# Antibody Fv variants against a protochlorophyllide reductase subunit B-like domain

The Fv covers a surface of helices and adjoining loops, with both charged and nonpolar side chains, on a Gemmatimonadota target: the light-independent protochlorophyllide reductase subunit B-like C-terminal domain-containing protein. All structures and changes in binding here come from prediction, not measurement.

Target sequence: MVTTGRDDAFTDDGQRTTEGAPAWSAAAQERLGRVPGFVRGMVKKIYADYARERGIAEITPAVMDTARAELGLEGM

Starting Fv: VH: EVQLVESGGGVVQPGRSLRLSCAASGFTFKGSLMHWVRQAPGKGLEWVAVIVDSEYYLYYADSVKGRFTISRDNSKSTLYLQMNNLRAEDTAVYYCARLSFDYDDDDGNTPDIEMYWGQGTLVTVSS VL: QSVLTQPPSVSAAPGQKVTISCSGSSSDVNIDDASWYQQLPGTAPKLLIYDTNKRPSGIPDRFSGSKSGTSATLGITGLQTGDEADYYCGTRDSSNSPVVFGGGTKLTVL

Co-folded model of the target and the binder:
């Protein structure tokens, strides 16, 4: 299983315990893949941070929908 | 019609501050992913900063971290860039930009991707 | 300094085809995410291509993108005088910046 975007850009190394990046379902990876490349890393970090803060282990399209609604994001 | 209009550019000495504004209209501003991108005279493009919503999802290019602050006021449909401790290398035209795409196409079509830019405002940092 | 290298200029006659290359110079450059921007004289940039070869709505199919090895390529066929512009490639880098831009290529239509 290969997960794209699980690079060091999403690792939190601050005061809290560092955990691995949350998993991305295949459908969520496809949805993320529609984001233009120049902002995809930042968009991926937004969803990863959202999931980590809430203890969500896997990012699915439903998680992304909930994050959009809670954060007021358009078009993500 | 989507419009983005930047203002607040000017000539300043190194070490001073400027605040740029980007007035937005023609779309629902709250929840829009907003960017600042700059272009030094005769040079290429450099991404500067992005804001998702005012709830702590702010990201900056390394070249401006600690000096620039992106913010927004959704009640005024306005994006801001506070630029402190300006340097000659910050001389550029500053563009605000909006990226959006729409997932809600119920007929199975790929969502349209849209990217809008203002016309820019010039900042000159000169001794 | 740009980690993405583009030729400074290219030229071709109306109706012809031109290609513009964008080469990554470090392991941190992800050419699979290449995007291309058109900047007409005196205007803001416009997104032409994203994810190597995808066109946003409203971009005519005479603009195309491809990759080979560590390089991305923008192709423009049926050149028109209105295509005379600066063209930039972009991709994300390893530093959490959303995009790193190439230095740009000036297209002259002769």
């Amino acid at each position: 299983m290969v997960t794209t975007g699980r690079d060091d850009a999403f690792t939190d190394d601050g005061q809290r315990t560092t955990e691995g990046a949350p998993a991305w379902s295949a459908a969520a990876q496809e949805r993320l893949g529609r984001v233009p490349g120049f902002v995809r890393g930042m968009v991926k970090k937004i969803y990863a941070d959202y999931a980590r803060e809430r203890g969500i282990a896997e990012i699915t399209p439903a998680v992304m929908d909930t994050a959009r609604a809670e954060l007021g994001l358009e078009g993500m | 019609e989507v419009q983005l209009v930047e203002s607040g550019g000017g000539v300043v000495q190194p070490g001073r501050s400027l605040r740029l504004s980007c007035a937005a209209s023609g779309f629902t501003f709250k929840g829009s992913l907003m960017h600042w991108v700059r272009q030094a005279p005769g040079k290429g493009l450099e991404w500067v900063a992005v804001i998702v919503d005012s709830e702590y999802y702010l990201y900056y290019a390394d070249s401006v971290k600690g000096r620039f602050t992106i913010s927004r006021d959704n009640s005024k449909s306005t994006l801001y860039l506070q630029m402190n401790n300006l340097r000659a290398e910050d001389t550029a035209v500053y563009y605000c930009a909006r990226l959006s795409f729409d997932y809600d196409d119920d007929d199975g079509n790929t969502p349209d991707i849209e990217m809008y830019w203002g016309q820019g405002t010039l900042v000159t940092v000169s001794s | 300094q740009s980690v993405l290298t583009q030729p400074p200029s290219v030229s071709a006659a109306p109706g012809q085809k031109v290609t513009i290359s964008c080469s990554g110079s470090s392991s941190d450059v992800n050419i699979d995410d290449a995007s291309w921007y058109q900047q007409l004289p005196g205007t803001a940039p416009k997104l032409l291509i994203y994810d190597t070869n995808k066109r946003p709505s409203g971009i005519p199919d005479r603009f195309s993108g491809s990759k080979s090895g560590t390089s991305a390529t923008l192709g423009i066929t049926g050149l028109q005088t209105g295509d005379e512009a600066d063209y930039y490639c972009g991709t994300r880098d390893s530093s959490n910046s959303p995009v790193v831009f190439g230095g740009g290529t000036k297209l002259t239509v002769l």

Numbering is sequential along each chain. Binder residues are marked heavy or light, and all others belong to the target. Each variant is compared with the parent sequence, the best design up to that point.

Variant 1. Heavy F101Y with light V99P gives a large predicted gain. The starting Fv has no reliably modelled placement. Now heavy Y101, in CDR-H3, hydrogen-bonds to the target's R34 backbone and lies against R34, V35, P36 and M76, while light P99, in CDR-L3, meets M42. The added hydroxyl may help anchor the ring, though neither substitution is tested alone. Both enter the parent sequence.

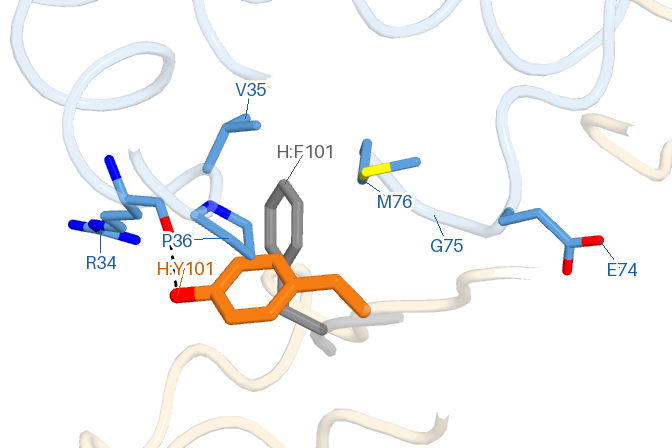
Heavy F101Y near target R34, V35, P36 and M76, with the old side chain gray, the new one orange and target residues blue. Each close-up shows one of several predicted models, with close polar atoms joined by dashes; the discussion ignores those that don't recur across predictions.

Variant 2. Heavy Y103I with light R92W is expected to be a weaker binder. Heavy 103, in CDR-H3, trades a hydrogen bond to target R68 for contact with R31, V35 and M76 and a bond from its backbone to R34. Light 92, in CDR-L3, goes from grazing the target to resting on F38 and V39. The Fv shifts and loses heavy-chain contacts with L73 and E74, which may outweigh the new packing. Neither is kept.

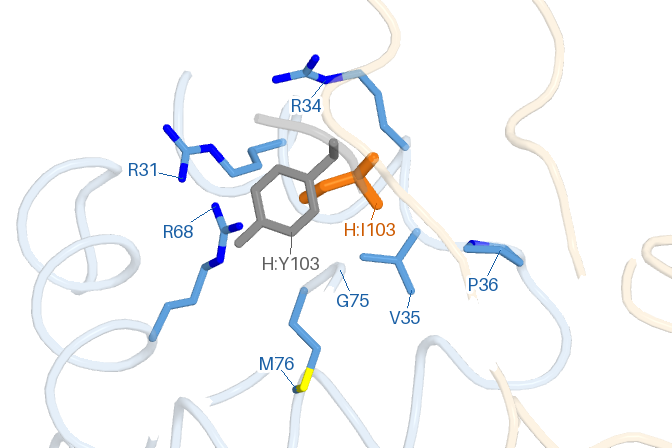
Heavy Y103I among target R31, R34, V35, R68 and M76.

Variant 3. With heavy S54N and heavy Y56R, both in CDR-H2, predicted binding is improved. Neither position had a firm contact. Heavy N54 now hydrogen-bonds to target E70 and heavy R56 forms a salt bridge with E53, plausibly suiting these acidic helices. The Fv resettles, exchanging contacts at L73 and E74 for others at I46, L71 and G72. Both are carried forward.

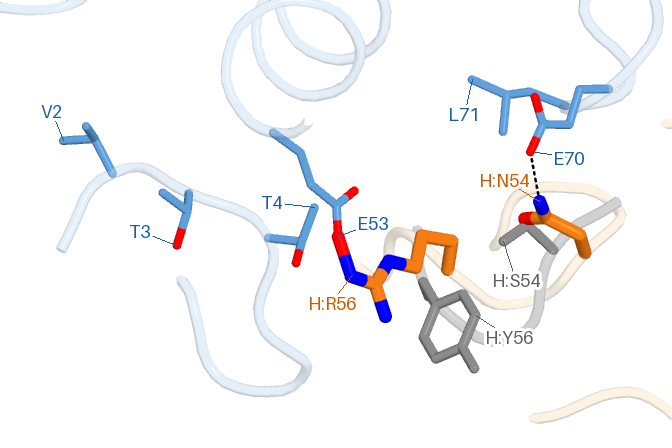
Heavy Y56R and heavy S54N with target E53, E70 and L71.

Variant 4. Heavy Y103I and light R92W, applied to this updated parent sequence, are predicted to be harmful. Heavy 103 extends its contacts from target R34 to R31, V35, G75 and M76. Light 92 covers F38, V39 and M42 but gives up a hydrogen bond to the G37 backbone. The Fv moves and heavy D53 leaves L71, so added hydrophobic contact apparently fails to compensate. Both are dropped.

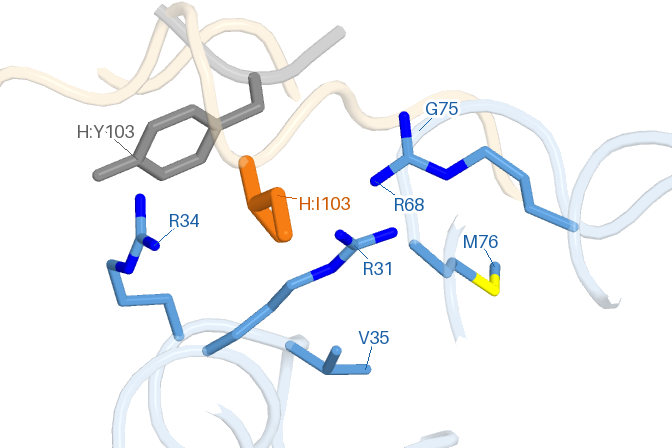
Heavy Y103I beside target R31, R34, V35, G75 and M76.

Variant 5. Heavy L58Y with light P99E leaves predicted binding about unchanged. Heavy 58, in CDR-H2, makes no lasting contact as either residue. Light E99 rests on target F38, which the proline only brushed, and light R92 loses its bond to G37. Proline therefore seems dispensable here. The parent sequence stands.

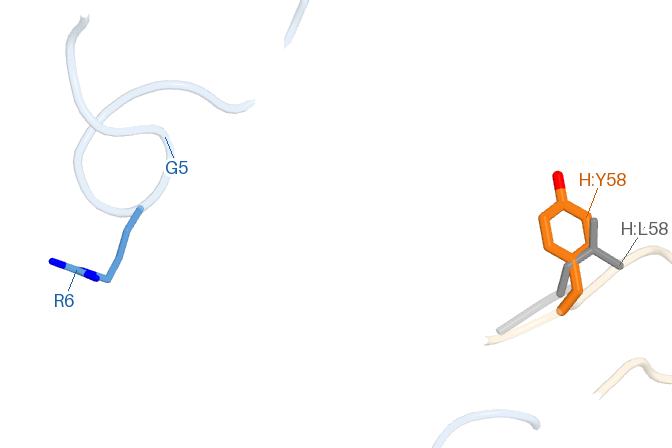
Heavy L58Y near target G5 and R6.

Variant 6. Heavy G31K and light P98S are predicted to be harmless. Heavy 31, in CDR-H1, only skims target G72 and E74 either way, and the lysine forms no salt bridge. Light 98 stays peripheral in CDR-L3, although its neighbours gain contact with G41 and M42. Neither is adopted.

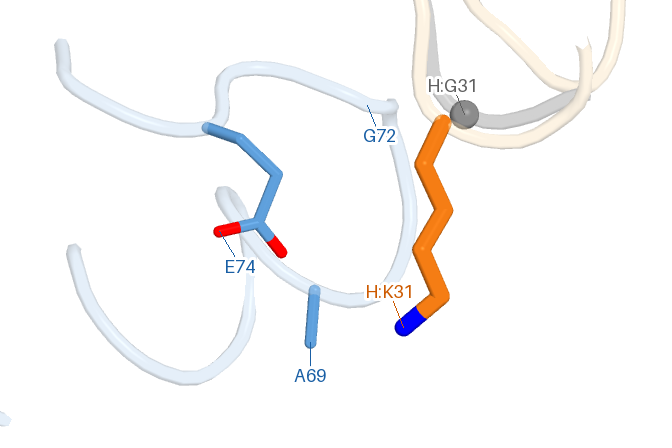
Heavy G31K near target G72 and E74.

Variant 7. Heavy Y101W with light D51Y brings a large predicted loss. The tryptophan reaches target V39 and V43 and bonds to the backbone of G75 instead of R34. Light 51, in CDR-L2, swaps its bond to the G37 backbone for bonds to R34 and V35. The bulkier rings probably displace the Fv, since heavy-chain packing on F38, M42 and I46 disappears. Both are discarded.

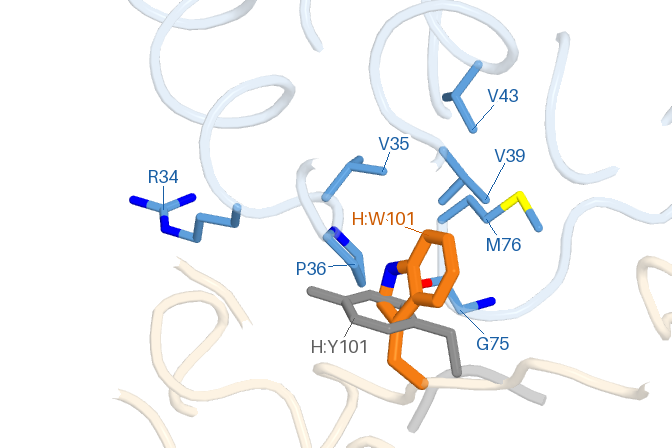
Heavy Y101W among target R34, P36, V39, V43 and G75.

Variant 8. With heavy S32Q and light D51I, the modelled interaction gets much weaker. Heavy 32, in CDR-H1, hardly reaches target G72 before or after. Light I51 has no side-chain group to bond with the G37 backbone and draws away from P36. Packing of light Y50 on F38 and heavy L33 on I46 also goes. Losing the aspartate, as in variant 7, is the likelier cause. Neither is kept.

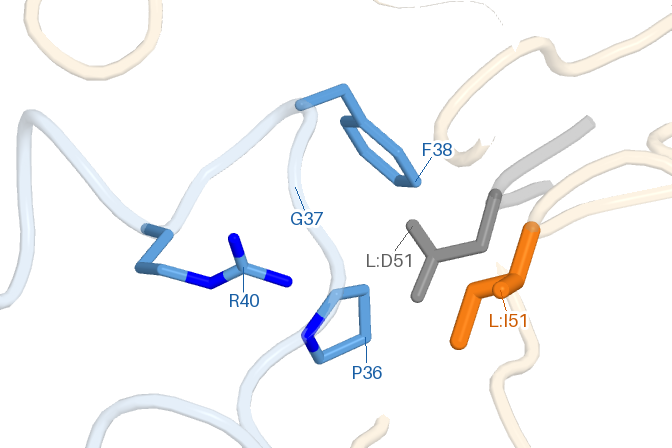
Light D51I beside target P36, G37 and F38.

Variant 9. Light D33A with light N96D makes no clear difference to predicted binding. Light 33, in CDR-L1, still touches target G37 but loses its salt bridge with R40. Light 96, previously at the fringe in CDR-L3, gains one with K44. The two effects may cancel, and the parent sequence stays.

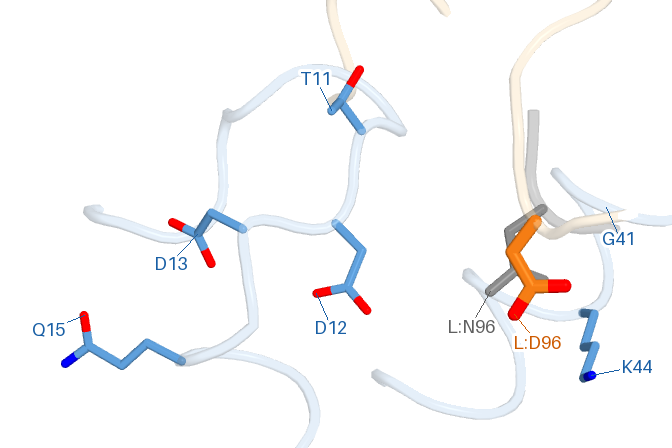
Light N96D near target G41 and K44.

Variant 10. Heavy D53S with heavy D104G is expected to be a stronger binder. In CDR-H2, heavy 53 keeps its main-chain bond to target L71 and adds hydrogen bonds to the backbones of E70, L71 and G72. A serine hydroxyl can donate to carbonyls at a helix end, which a charged aspartate cannot. Heavy 104 makes no stable contact either way but may help by loosening CDR-H3, where heavy Y101 gains contact with M76 and heavy Y103 a bond to R31. Both join the parent sequence.

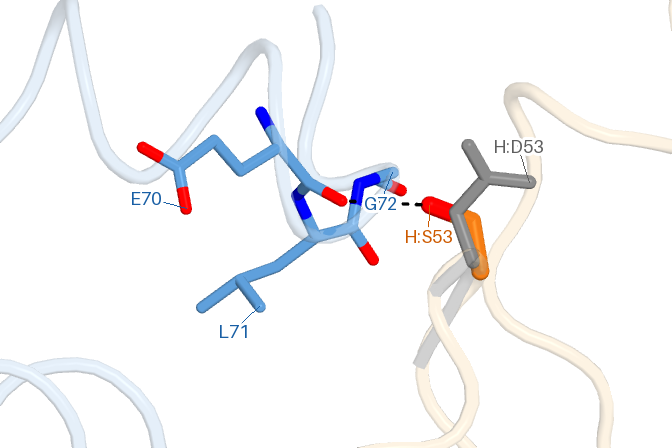
Heavy D53S with target E70, L71 and G72.

Variant 11. Under heavy G31S and heavy Y103I, predicted binding is essentially unchanged. Heavy 31 still only grazes target G72. Heavy I103 loses the tyrosine's hydrogen bonds to R31 and R68 but retains packing on R31 and R34 and a main-chain bond to G75. This casts suspicion on light R92W in variants 2 and 4. Neither is retained.

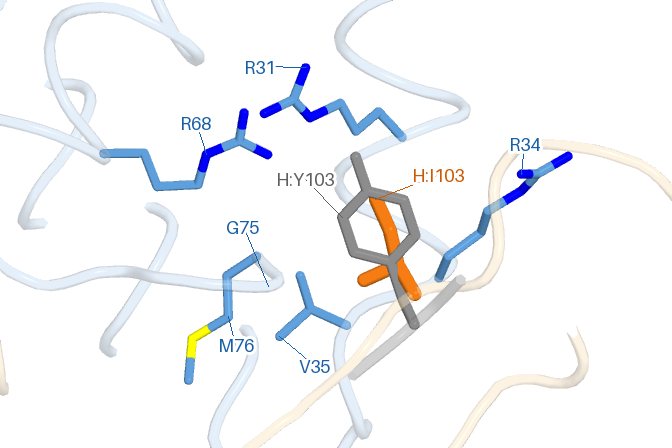
Heavy Y103I with target R31, R34, R68 and G75.

Variant 12. Heavy D105P with light R92W results in a predicted loss. Heavy 105, in CDR-H3, loses only a faint contact with target R34. Light W92 covers F38, V39 and M42 and escapes the arginine's like-charge proximity to R40, but forfeits the G37 bond. The Fv shifts again, and heavy S53 loses its side-chain hydrogen bonds. The large ring may be pushing the Fv out of place. Both are dropped.

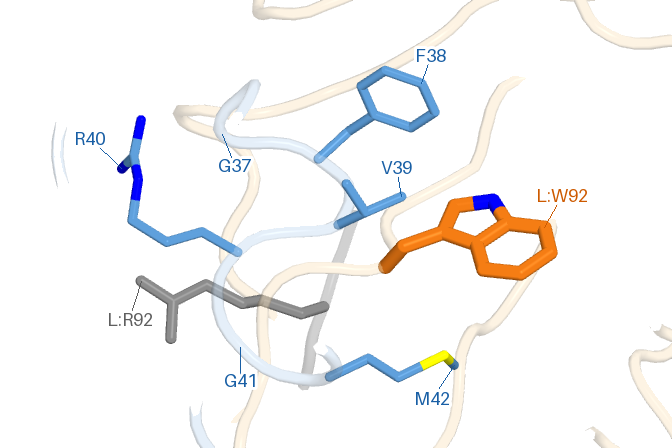
Light R92W beside target G37, F38, V39, R40 and M42.

Variant 13. Heavy V52T with heavy Y103I is predicted to be neutral. In CDR-H2, threonine has nearly valine's shape and sits on the same target residues, I46 and L71. Heavy I103 again keeps the G75 bond without those to R31 and R68. Heavy N54 gains contact with E70 as heavy Y57 loses packing on E53. The parent sequence is unaltered.

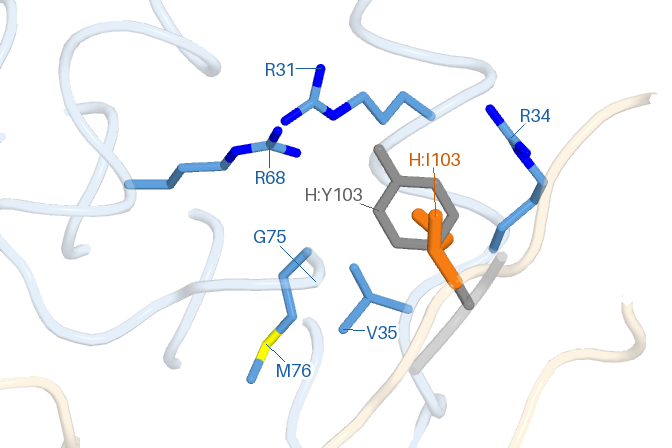
Heavy Y103I near target R31, R34, G75 and M76.

Variant 14. With heavy S32G and heavy I113L, the modelled interaction stays about as strong. Heavy 32 remains marginal, and leucine in CDR-H3 covers target P36 and F38 as isoleucine did. Heavy S53 trades its side-chain bonds for packing on L71, so those bonds alone may not explain variants 10 and 12. Neither is adopted.

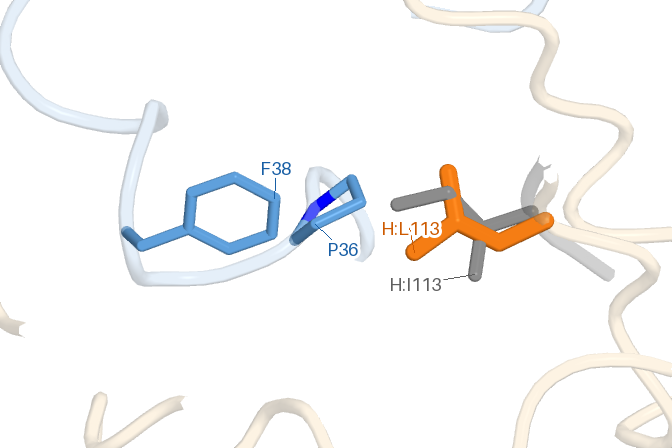
Heavy I113L against target P36 and F38.

Variant 15. Heavy G31S with heavy P111R yields no clear predicted gain or loss. Heavy 31 stays at the edge by target G72. Heavy 111, in CDR-H3, had no persistent contact and now lies against R34, where like charges may offset the packing. Neither is kept.

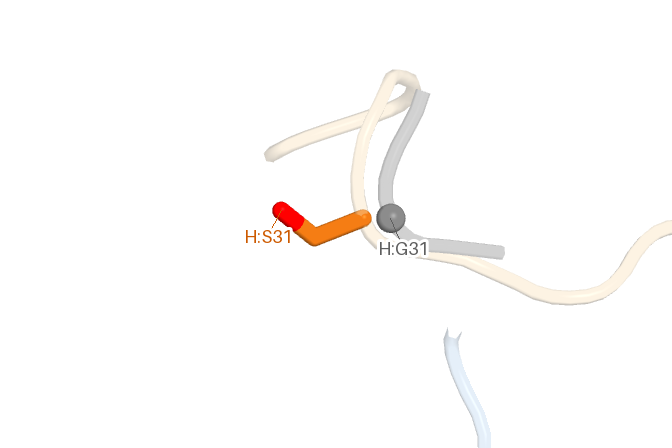
Heavy G31S, with no target residue near enough to draw.

The best design is variant 10, carrying heavy D53S, S54N, Y56R, F101Y and D104G and light V99P. Its interface is confidently modelled, and its predicted binding is far better than that of the starting Fv.

Final Fv: VH: EVQLVESGGGVVQPGRSLRLSCAASGFTFKGSLMHWVRQAPGKGLEWVAVIVSNERYLYYADSVKGRFTISRDNSKSTLYLQMNNLRAEDTAVYYCARLSYDYGDDDGNTPDIEMYWGQGTLVTVSS VL: QSVLTQPPSVSAAPGQKVTISCSGSSSDVNIDDASWYQQLPGTAPKLLIYDTNKRPSGIPDRFSGSKSGTSATLGITGLQTGDEADYYCGTRDSSNSPPVFGGGTKLTVL

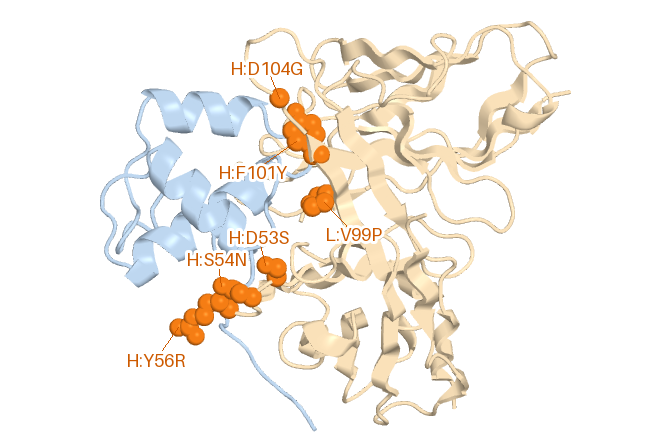
The final complex, with the target pale blue, the binder pale orange and side chains that differ from the start as orange spheres.

## What the predictions favor

Around the target's R34 to F38 stretch, the predictions favor tyrosine at heavy 101 and aspartate at light 51, both bonding to backbone, and an aliphatic side chain at heavy 113. Target M42 and I46 take packing from heavy H35, W47, V50, V52 and Y59. Toward target E53 and E70 to G72, the favored CDR-H2 has a small hydrogen-bond donor at heavy 53, asparagine at heavy 54 and a positive charge at heavy 56, alongside heavy Y57. Substitutions came in pairs, so individual credit is inferred.

Heavy 31 and 103 appear tolerant of the residues tried. The predictions argue against tryptophan at light 92, against tyrosine or isoleucine at light 51 and, less certainly, against tryptophan at heavy 101. Extra hydrophobic bulk is disfavored where it costs contacts elsewhere in the interface.